# Antibody substitutions against ferrous iron transport protein A

The target is ferrous iron transport protein A from Comamonadaceae.

Target sequence: MRIHPEPLTTPSAAESSLSDLDVGVVGVVTRLQMPDAAAERGRVARLLELGFLPGETVRVLARGPAGGEPLAVRVGDATFALRSHEAQHVRVARLGDIHR

Starting antibody Fv, with heavy (HC) and light (LC) chains each numbered sequentially: VH: DVQLQESGPSLVKPSQTLSLTCSVTGDSITNEIWSWIRKFPGNRLEYMGYVTGDSSTGYNPSLKSRISITRDTSKNQYYLDLNSVTTEDTATYYCANMKGVYWGQGTLVTVSA VL: DIVLTQSPATLSVTPGNSVSLSCRASQSVLSLLHWYQQKSHESPRLLIKYGKKTLSGIPSRFSGSGSGTDFTLSINSVETEDFGMYFCQQLLNFPRTFGGGTKLEIK

Structure prediction before any mutation:
């Protein structure tokens, strides 16, 4: 028999959009959300080429002054500027505010 | 060198809860997303779900009403609880990181009256 | 759920010969496909990530190719330690899904 703590809070959804990740919160890419329109699949393919791959650590470093765009996003060792509509295709789960 | 080790009972009766522990060494469980995967007789693999460093979870919809994945940072362990098991839950259960790089050895759980 | 169909179910080969294992997805998974090897009584071992990227320590005789719906794992000059099960896994959608496996066995 083992004993383990139960969660004390209501479980949150495991993933959210990268575009909604708060500055300084470390996330991990869980999947890529495919757009409905075939013509927009290149956007997701570009994100994969930049390194937004399932399992990779991501973090929003900063947001632009008005409107919160662009997002300065770190993935692995690289940093990119993304607009919210680009970042929304990257689904993330949070690791918390502490990073390695 | 991250290592994972499953532990728990090898035999569970139908309608009971299957409870397993994954013990992690070589890294803090807060630094990764951790998964449970099972392999049925006949070599079918099923991704069951994951737990994050902040205890958020994602569950396979086929198991959503029965599955709970939790963790204990102080013990560097995470857990699987699968409720209301049937013989169809007989499988080898693995813990693994979400990247699929680190796997436990697997533990066979038989559900039998 | 995205269904992955692996073929053939069993592949008998003499060591030294080359083989190709197929994984076909029910819809495009872009490049988001992993290949695992699982020998008897062992845990899965990740061989190829993201369609074609070989992990460190994996022998160069293993290679992956394909994108979209059709993926291939190739093994040049099969060695005796290569016999076992091979599984593909897609990472595009949750839940992640696995193929049914191909058993590579000695002829």
């Amino acid at each position: 028999m083992r004993i383990h703590p139960e969660p004390l809070t209501t479980p949150s959804a495991a993933e959210s959009s990268l575009s909604d990740l708060d500055v300084g919160v470390v996330g991990v890419v869980t999947r890529l959300q495919m757009p409905d329109a075939a013509a927009e699949r290149g956007r997701v393919a570009r994100l994969l080429e930049l390194g937004f791959l399932p399992g990779e650590t991501v973090r929003v470093l900063a947001r632009g002054p008005a409107g919160g765009e662009p997002l300065a996003v770190r993935v692995g060792d690289a940093t990119f500027a993304l607009r919210s509509h680009e970042a929304q295709h990257v689904r993330v789960a949070r690791l918390g505010d502490i990073h390695r | 060198d991250v290592q994972l080790q499953e532990s728990g009972p090898s035999l569970v009766k139908p309608s009971q809860t299957l409870s397993l522990t994954c013990s992690v060494t070589g890294d803090s469980i807060t630094n990764e997303i951790w998964s449970w995967i099972r392999k049925f007789p006949g070599n079918r693999l099923e991704y069951m779900g994951y737990v994050t460093g902040d205890s958020s979870t994602g569950y396979n919809p086929s198991l959503k009403s029965r599955i709970s994945i939790t963790r204990d940072t102080s013990k560097n362990q995470y857990y699987l609880d699968l409720n209301s098991v049937t013989t169809e839950d007989t499988a080898t259960y693995y813990c693994a990181n979400m990247k699929g790089v680190y796997w436990g050895q697997g533990t066979l759980v038989t559900v039998s009256a | 759920d995205i269904v992955l169909t692996q073929s053939p179910a069993t592949l008998s080969v003499t060591p030294g010969n080359s083989v190709s294992l197929s994984c076909r997805a029910s819809q495009s998974v872009l490049s988001l496909l992993h290949w695992y090897q699982q020998k008897s009584h062992e845990s899965p071992r990740l061989l190829i990530k993201y369609g074609k990227k070989t992990l460190s320590g994996i022998p160069s005789r293993f290679s992956g190719s394909g994108s979209g719906t059709d993926f291939t794992l190739s093994i040049n000059s099969v060695e005796t330690e290569d016999f076992g099960m091979y599984f593909c896994q897609q990472l595009l959608n949750f839940p992640r899904t696995f193929g049914g496996g191909t058993k590579l066995e000695i002829k």

All structures and binding changes here come from computer prediction, not from experiments.

## LC L91->Q

With LC L91->Q in CDR-L3, predicted binding is much weaker than for the starting design, our first baseline. The leucine packs against target P54, whereas the glutamine mutant cannot be placed on the target with confidence. A polar amide is probably a poor partner for the nonpolar proline ring.

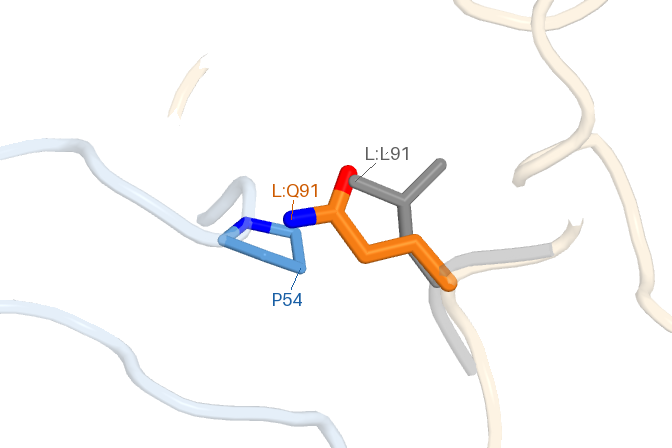
LC L91->Q beside target P54, with the old side chain gray, the new one orange and target residues blue. Only one of the repeated predictions is pictured each time, with dashes for its possible hydrogen bonds; the discussion ignores those that don't recur across predictions.

## LC N93->D

LC N93->D, also in CDR-L3, is predicted to strengthen binding. The asparagine has no consistent contact, but aspartate, similar in shape and negatively charged, forms a salt bridge with target R31. Next door, LC L92 gains a backbone-to-backbone hydrogen bond with target L32, so the charge pair may help settle the loop against this strand. The mutant becomes the baseline.

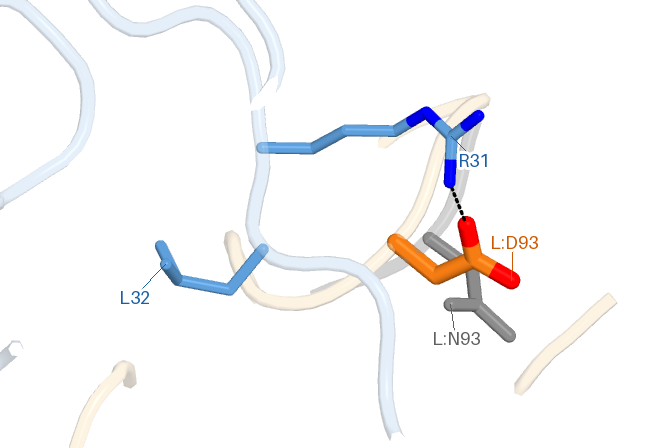
LC N93->D with target R31 and L32.

## LC L32->M

The modelled interface deteriorates with LC L32->M in CDR-L1. The leucine lies against target L32, L48 and P54. Methionine keeps the last two and trades target L32 for L53, but the antibody shifts. This costs the LC D93 salt bridge, the LC L92 backbone bond and the contact between LC L30 and target M34. Leucine's branched shape seems to matter as well as its hydrophobicity.

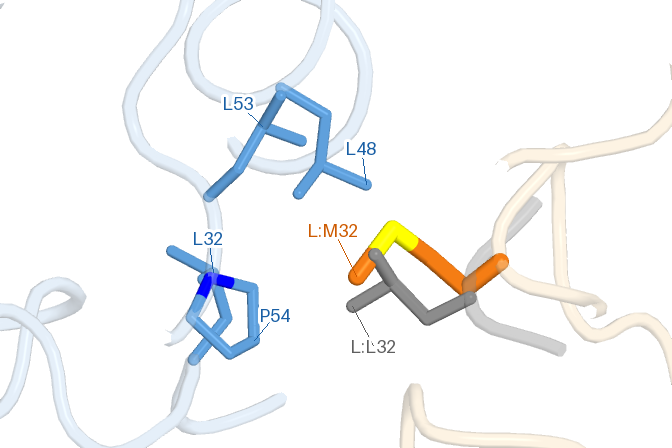
LC L32->M among target L32, L48, L53 and P54.

## HC K99->H

Computed binding goes down with HC K99->H in CDR-H3. Lysine rests against target G55, and histidine keeps that contact while adding a hydrogen bond to the G55 backbone. These contacts do not explain the decline, though lysine's flexibility or charge may matter. An extra hydrogen bond is no guarantee of a gain.

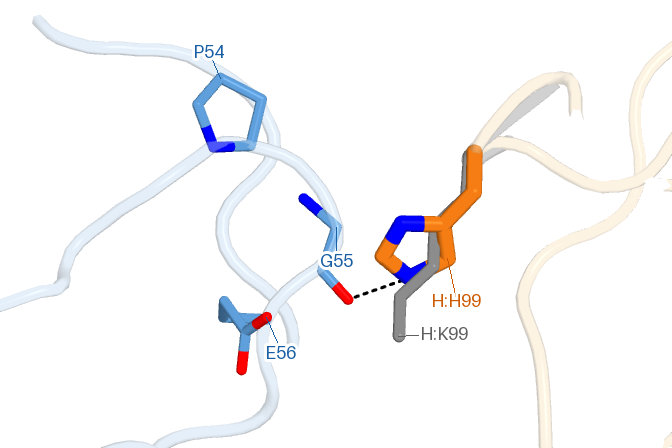
HC K99->H near target P54, G55 and E56.

## HC Y50->I

HC Y50->I in CDR-H2 leaves predicted affinity about the same. The tyrosine packs against target T30, while the shorter isoleucine finds no lasting partner. Nearby, HC T52 trades its hydrogen bond to the target R94 backbone for packing on A93, HC G53 bonds to that backbone instead, and HC S56 meets target A14. LC L30 loses target V44. Gains and losses may cancel, and the baseline keeps tyrosine.

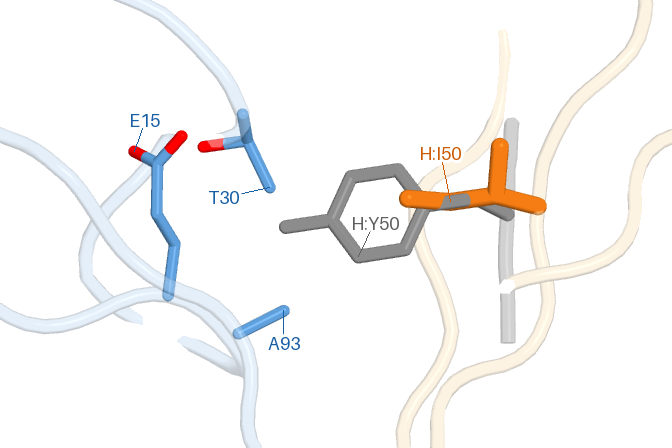
HC Y50->I with target E15, T30 and A93.

## HC T30->I

The modelled interface is no better or worse with HC T30->I in CDR-H1. Both side chains only graze target L95, so the added hydrophobicity probably has little to work with. HC D54 gains a contact with L95 and framework HC Y79 loses one with target R2. The substitution is not kept.

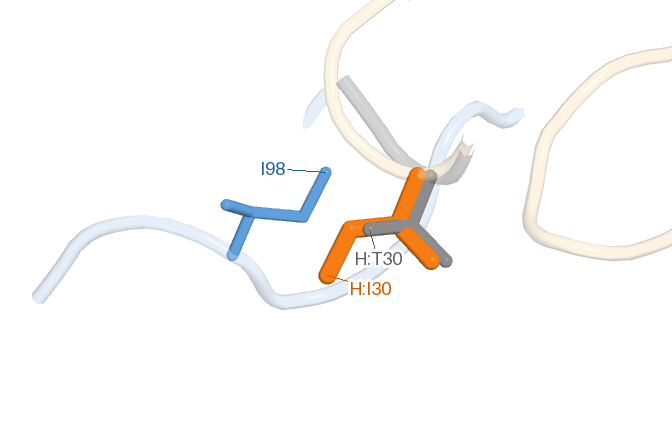
HC T30->I with target I98.

## LC R96->Y

LC R96->Y in CDR-L3 is predicted to weaken binding sharply. The arginine only brushes target P54. Tyrosine makes a hydrogen bond to the target T30 backbone, but the backbone bond between LC L92 and target L32 disappears. The rigid ring may disturb how the loop sits, although the contacts alone hardly account for so large a drop.

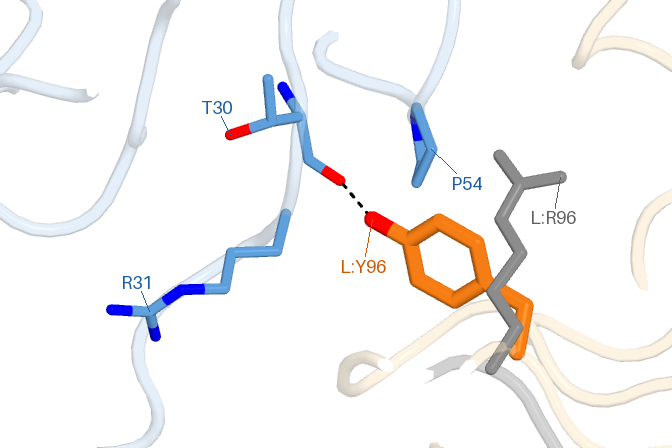
LC R96->Y near target T30, R31 and P54.

## LC L32->S

Predicted affinity is far lower with LC L32->S. Small, polar serine is ill suited to replace leucine's packing against target L32, L48 and P54, and no reliable binding arrangement emerges. Taken with the methionine mutant, this suggests that the patch needs both nonpolar bulk and a matching shape.

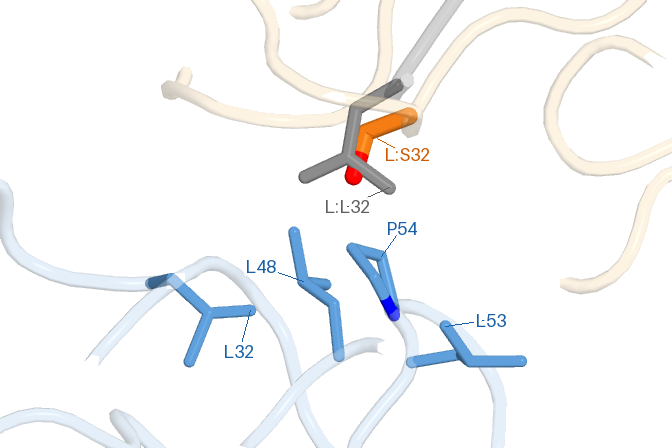
LC L32->S among target L32, L48, L53 and P54.

## LC Y50->K

With LC Y50->K in CDR-L2, computed binding goes down steeply. Tyrosine lies against target L53 and hydrogen bonds to the P54 backbone. Lysine still touches L53 but bonds to the backbone of target L48 instead. HC M98 and K99 pick up contacts with target G55 and E56 respectively, yet the LC D93 salt bridge and LC L92 backbone bond are both lost. The broad ring may hold the light chain in position better than a flexible, charged side chain can.

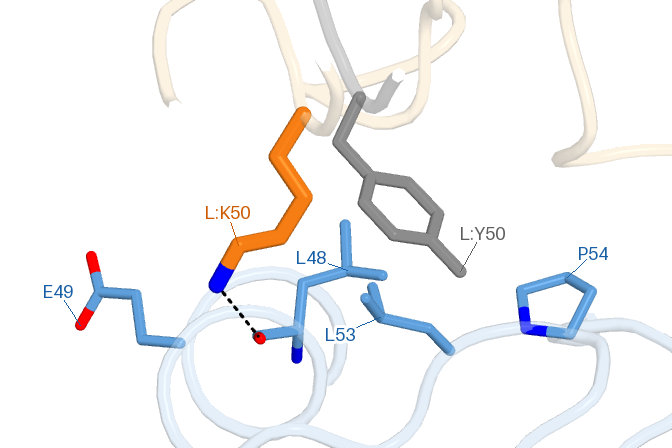
LC Y50->K with target L48, E49, L53 and P54.

## HC K99->P

The modelled interface deteriorates badly with HC K99->P. Where lysine sits against target G55, proline leaves the antibody's placement uncertain. Proline restricts the backbone and removes its amide hydrogen, which could distort this short CDR-H3. Both rings tried here fare worse than the long, flexible lysine.

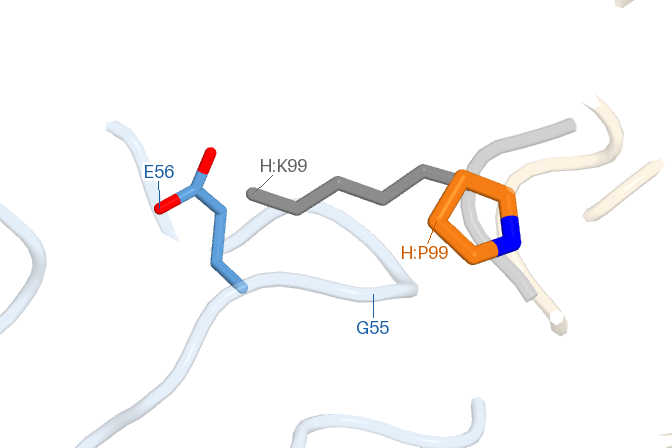
HC K99->P beside target G55 and E56.

## LC L30->F

For LC L30->F in CDR-L1, predicted binding is stronger. Leucine already touches target M34 and the helix residues V44 and L48. Phenylalanine keeps all three and also reaches A45, so the larger ring appears to cover this hydrophobic face more fully. Elsewhere, framework HC S68 gains a contact with target L8. This mutant, which retains LC D93, is the new baseline.

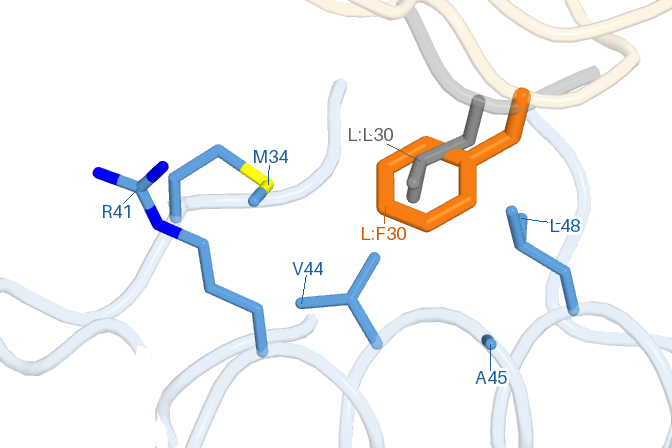
LC L30->F with target M34, R41, V44, A45 and L48.

## LC F94->N

Predicted affinity is lower with LC F94->N in CDR-L3. The phenylalanine scarcely meets target R31 and asparagine has no regular contact, yet the antibody moves. LC L91 comes away from target P54, HC S68 leaves target L8, and CDR-H2 rearranges its contacts around target A13, A93 and R94. The ring may therefore act indirectly, by supporting the loops that do touch the target.

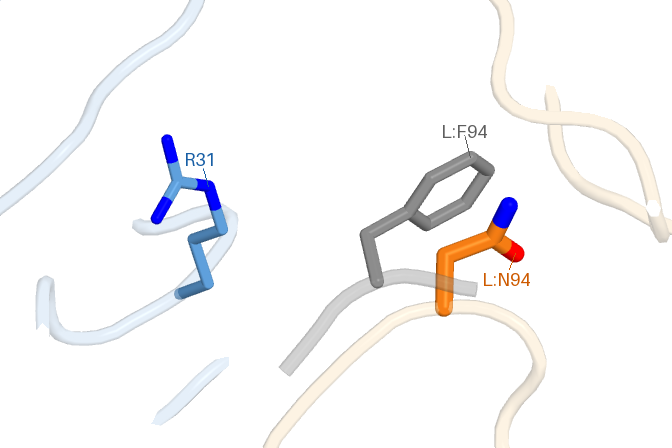
LC F94->N near target R31.

## HC G58->I

The modelled interface improves with HC G58->I in CDR-H2. Glycine has no side chain and makes no stable contact, while isoleucine packs against A14 and E15 in a target loop, plausibly filling unused space. HC Y50 also packs against target T30 again. The gain comes even though HC T52 loses its bond to the target R94 backbone and HC S68 loses target L8. The substitution joins LC D93 and F30 in the baseline.

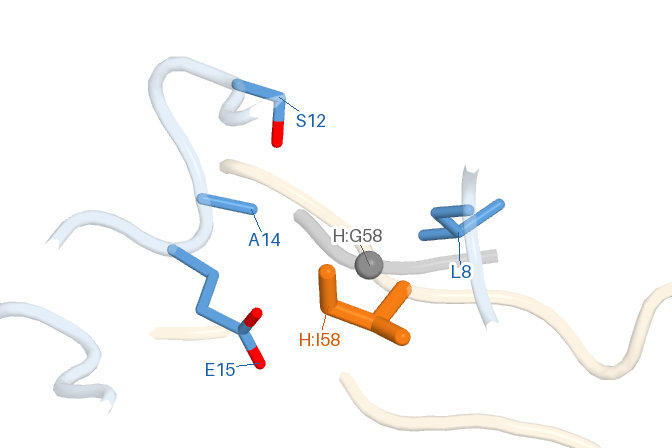
HC G58->I with target L8, S12, A14 and E15.

## HC I33->F

Computed binding holds roughly level with HC I33->F in CDR-H1. Isoleucine touches target V28, and phenylalanine extends this to A93, R94 and L95. Why the wider contact brings no gain is unclear, but it shows that touching more residues need not mean a better fit. The baseline keeps isoleucine.

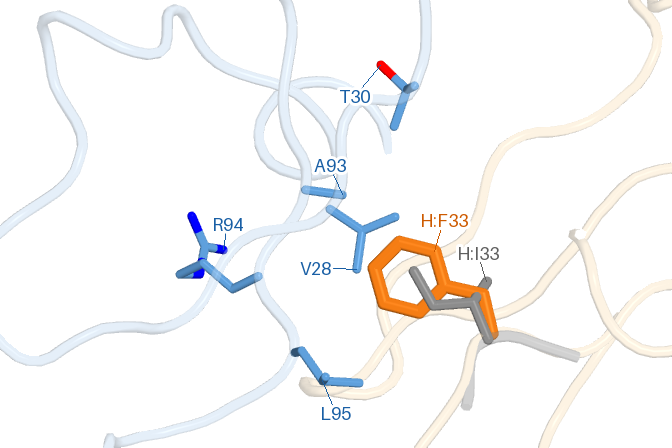
HC I33->F with target V28, T30, A93, R94 and L95.

## HC E32->Q

HC E32->Q in CDR-H1 makes little difference to predicted binding and is not carried forward. Glutamate and glutamine both have only a glancing contact with target L95. With no salt bridge at stake, the negative charge seems dispensable.

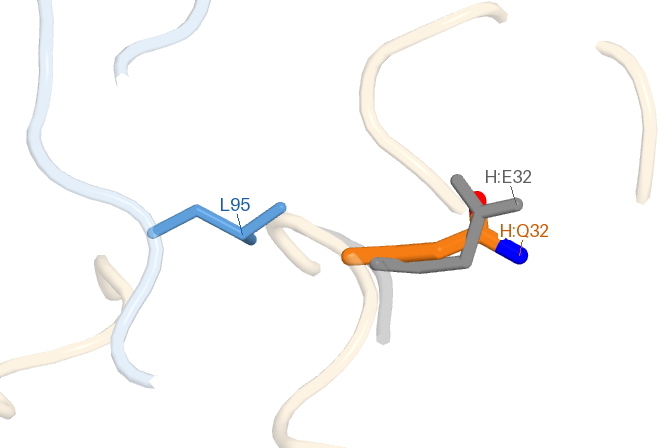
HC E32->Q near target L95.

## HC N31->Q

Predicted affinity is essentially unchanged by HC N31->Q, again in CDR-H1. Lengthening the amide side chain by one carbon still leaves it just skimming target L95, which suggests a position at the rim of the interface. The baseline stands.

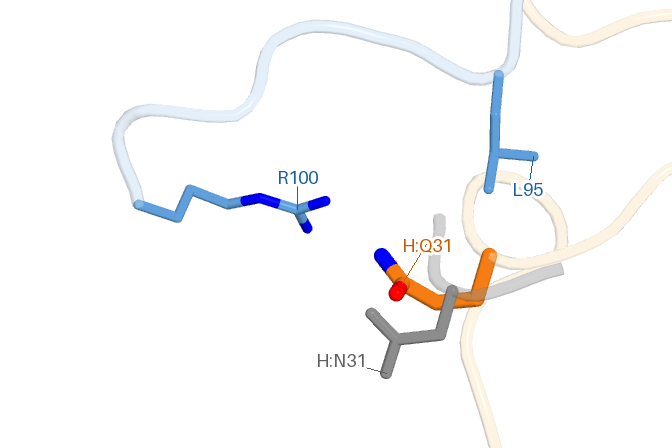
HC N31->Q near target L95 and R100.

## The resulting design

The best design combines LC N93->D, LC L30->F and HC G58->I. Its predicted binding is far stronger than that of the starting antibody, and its interface is modelled with confidence.

Final sequence: VH: DVQLQESGPSLVKPSQTLSLTCSVTGDSITNEIWSWIRKFPGNRLEYMGYVTGDSSTIYNPSLKSRISITRDTSKNQYYLDLNSVTTEDTATYYCANMKGVYWGQGTLVTVSA VL: DIVLTQSPATLSVTPGNSVSLSCRASQSVFSLLHWYQQKSHESPRLLIKYGKKTLSGIPSRFSGSGSGTDFTLSINSVETEDFGMYFCQQLLDFPRTFGGGTKLEIK

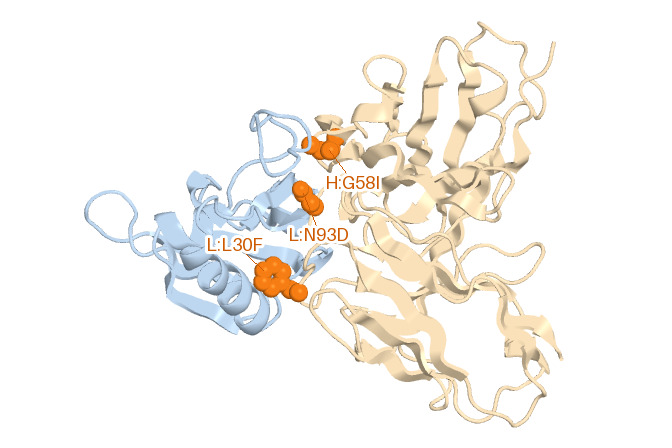
The final complex, with the target pale blue, the antibody pale orange and the side chains that differ from the start as orange spheres.

## What the predictions favor

The predictions favor close-fitting nonpolar side chains over the target patch formed by M34, V44, A45, L48, L53 and P54. That means phenylalanine at LC 30, leucine at LC 32 and 91, and tyrosine at LC 50, which also hydrogen bonds to the P54 backbone.

Along the neighboring target strand, they favor an acidic LC 93 facing R31. In the final model, LC L92 and R96 bond to the backbones of target L32 and T30. On the heavy chain, isoleucine at 58 suits target A14 and E15, and a flexible lysine at 99 suits G55. HC G53 and D54 hold target R94 through a backbone bond and a salt bridge, though neither position is tested.

The changes to avoid are polar or charged replacements at LC 32, 50 and 91, methionine at LC 32, and histidine or proline at HC 99. LC F94 and R96 are best kept, even though their direct contacts can look minor. The substitutions tried at HC 30 to 33 and HC 50 are tolerated but offer no predicted gain.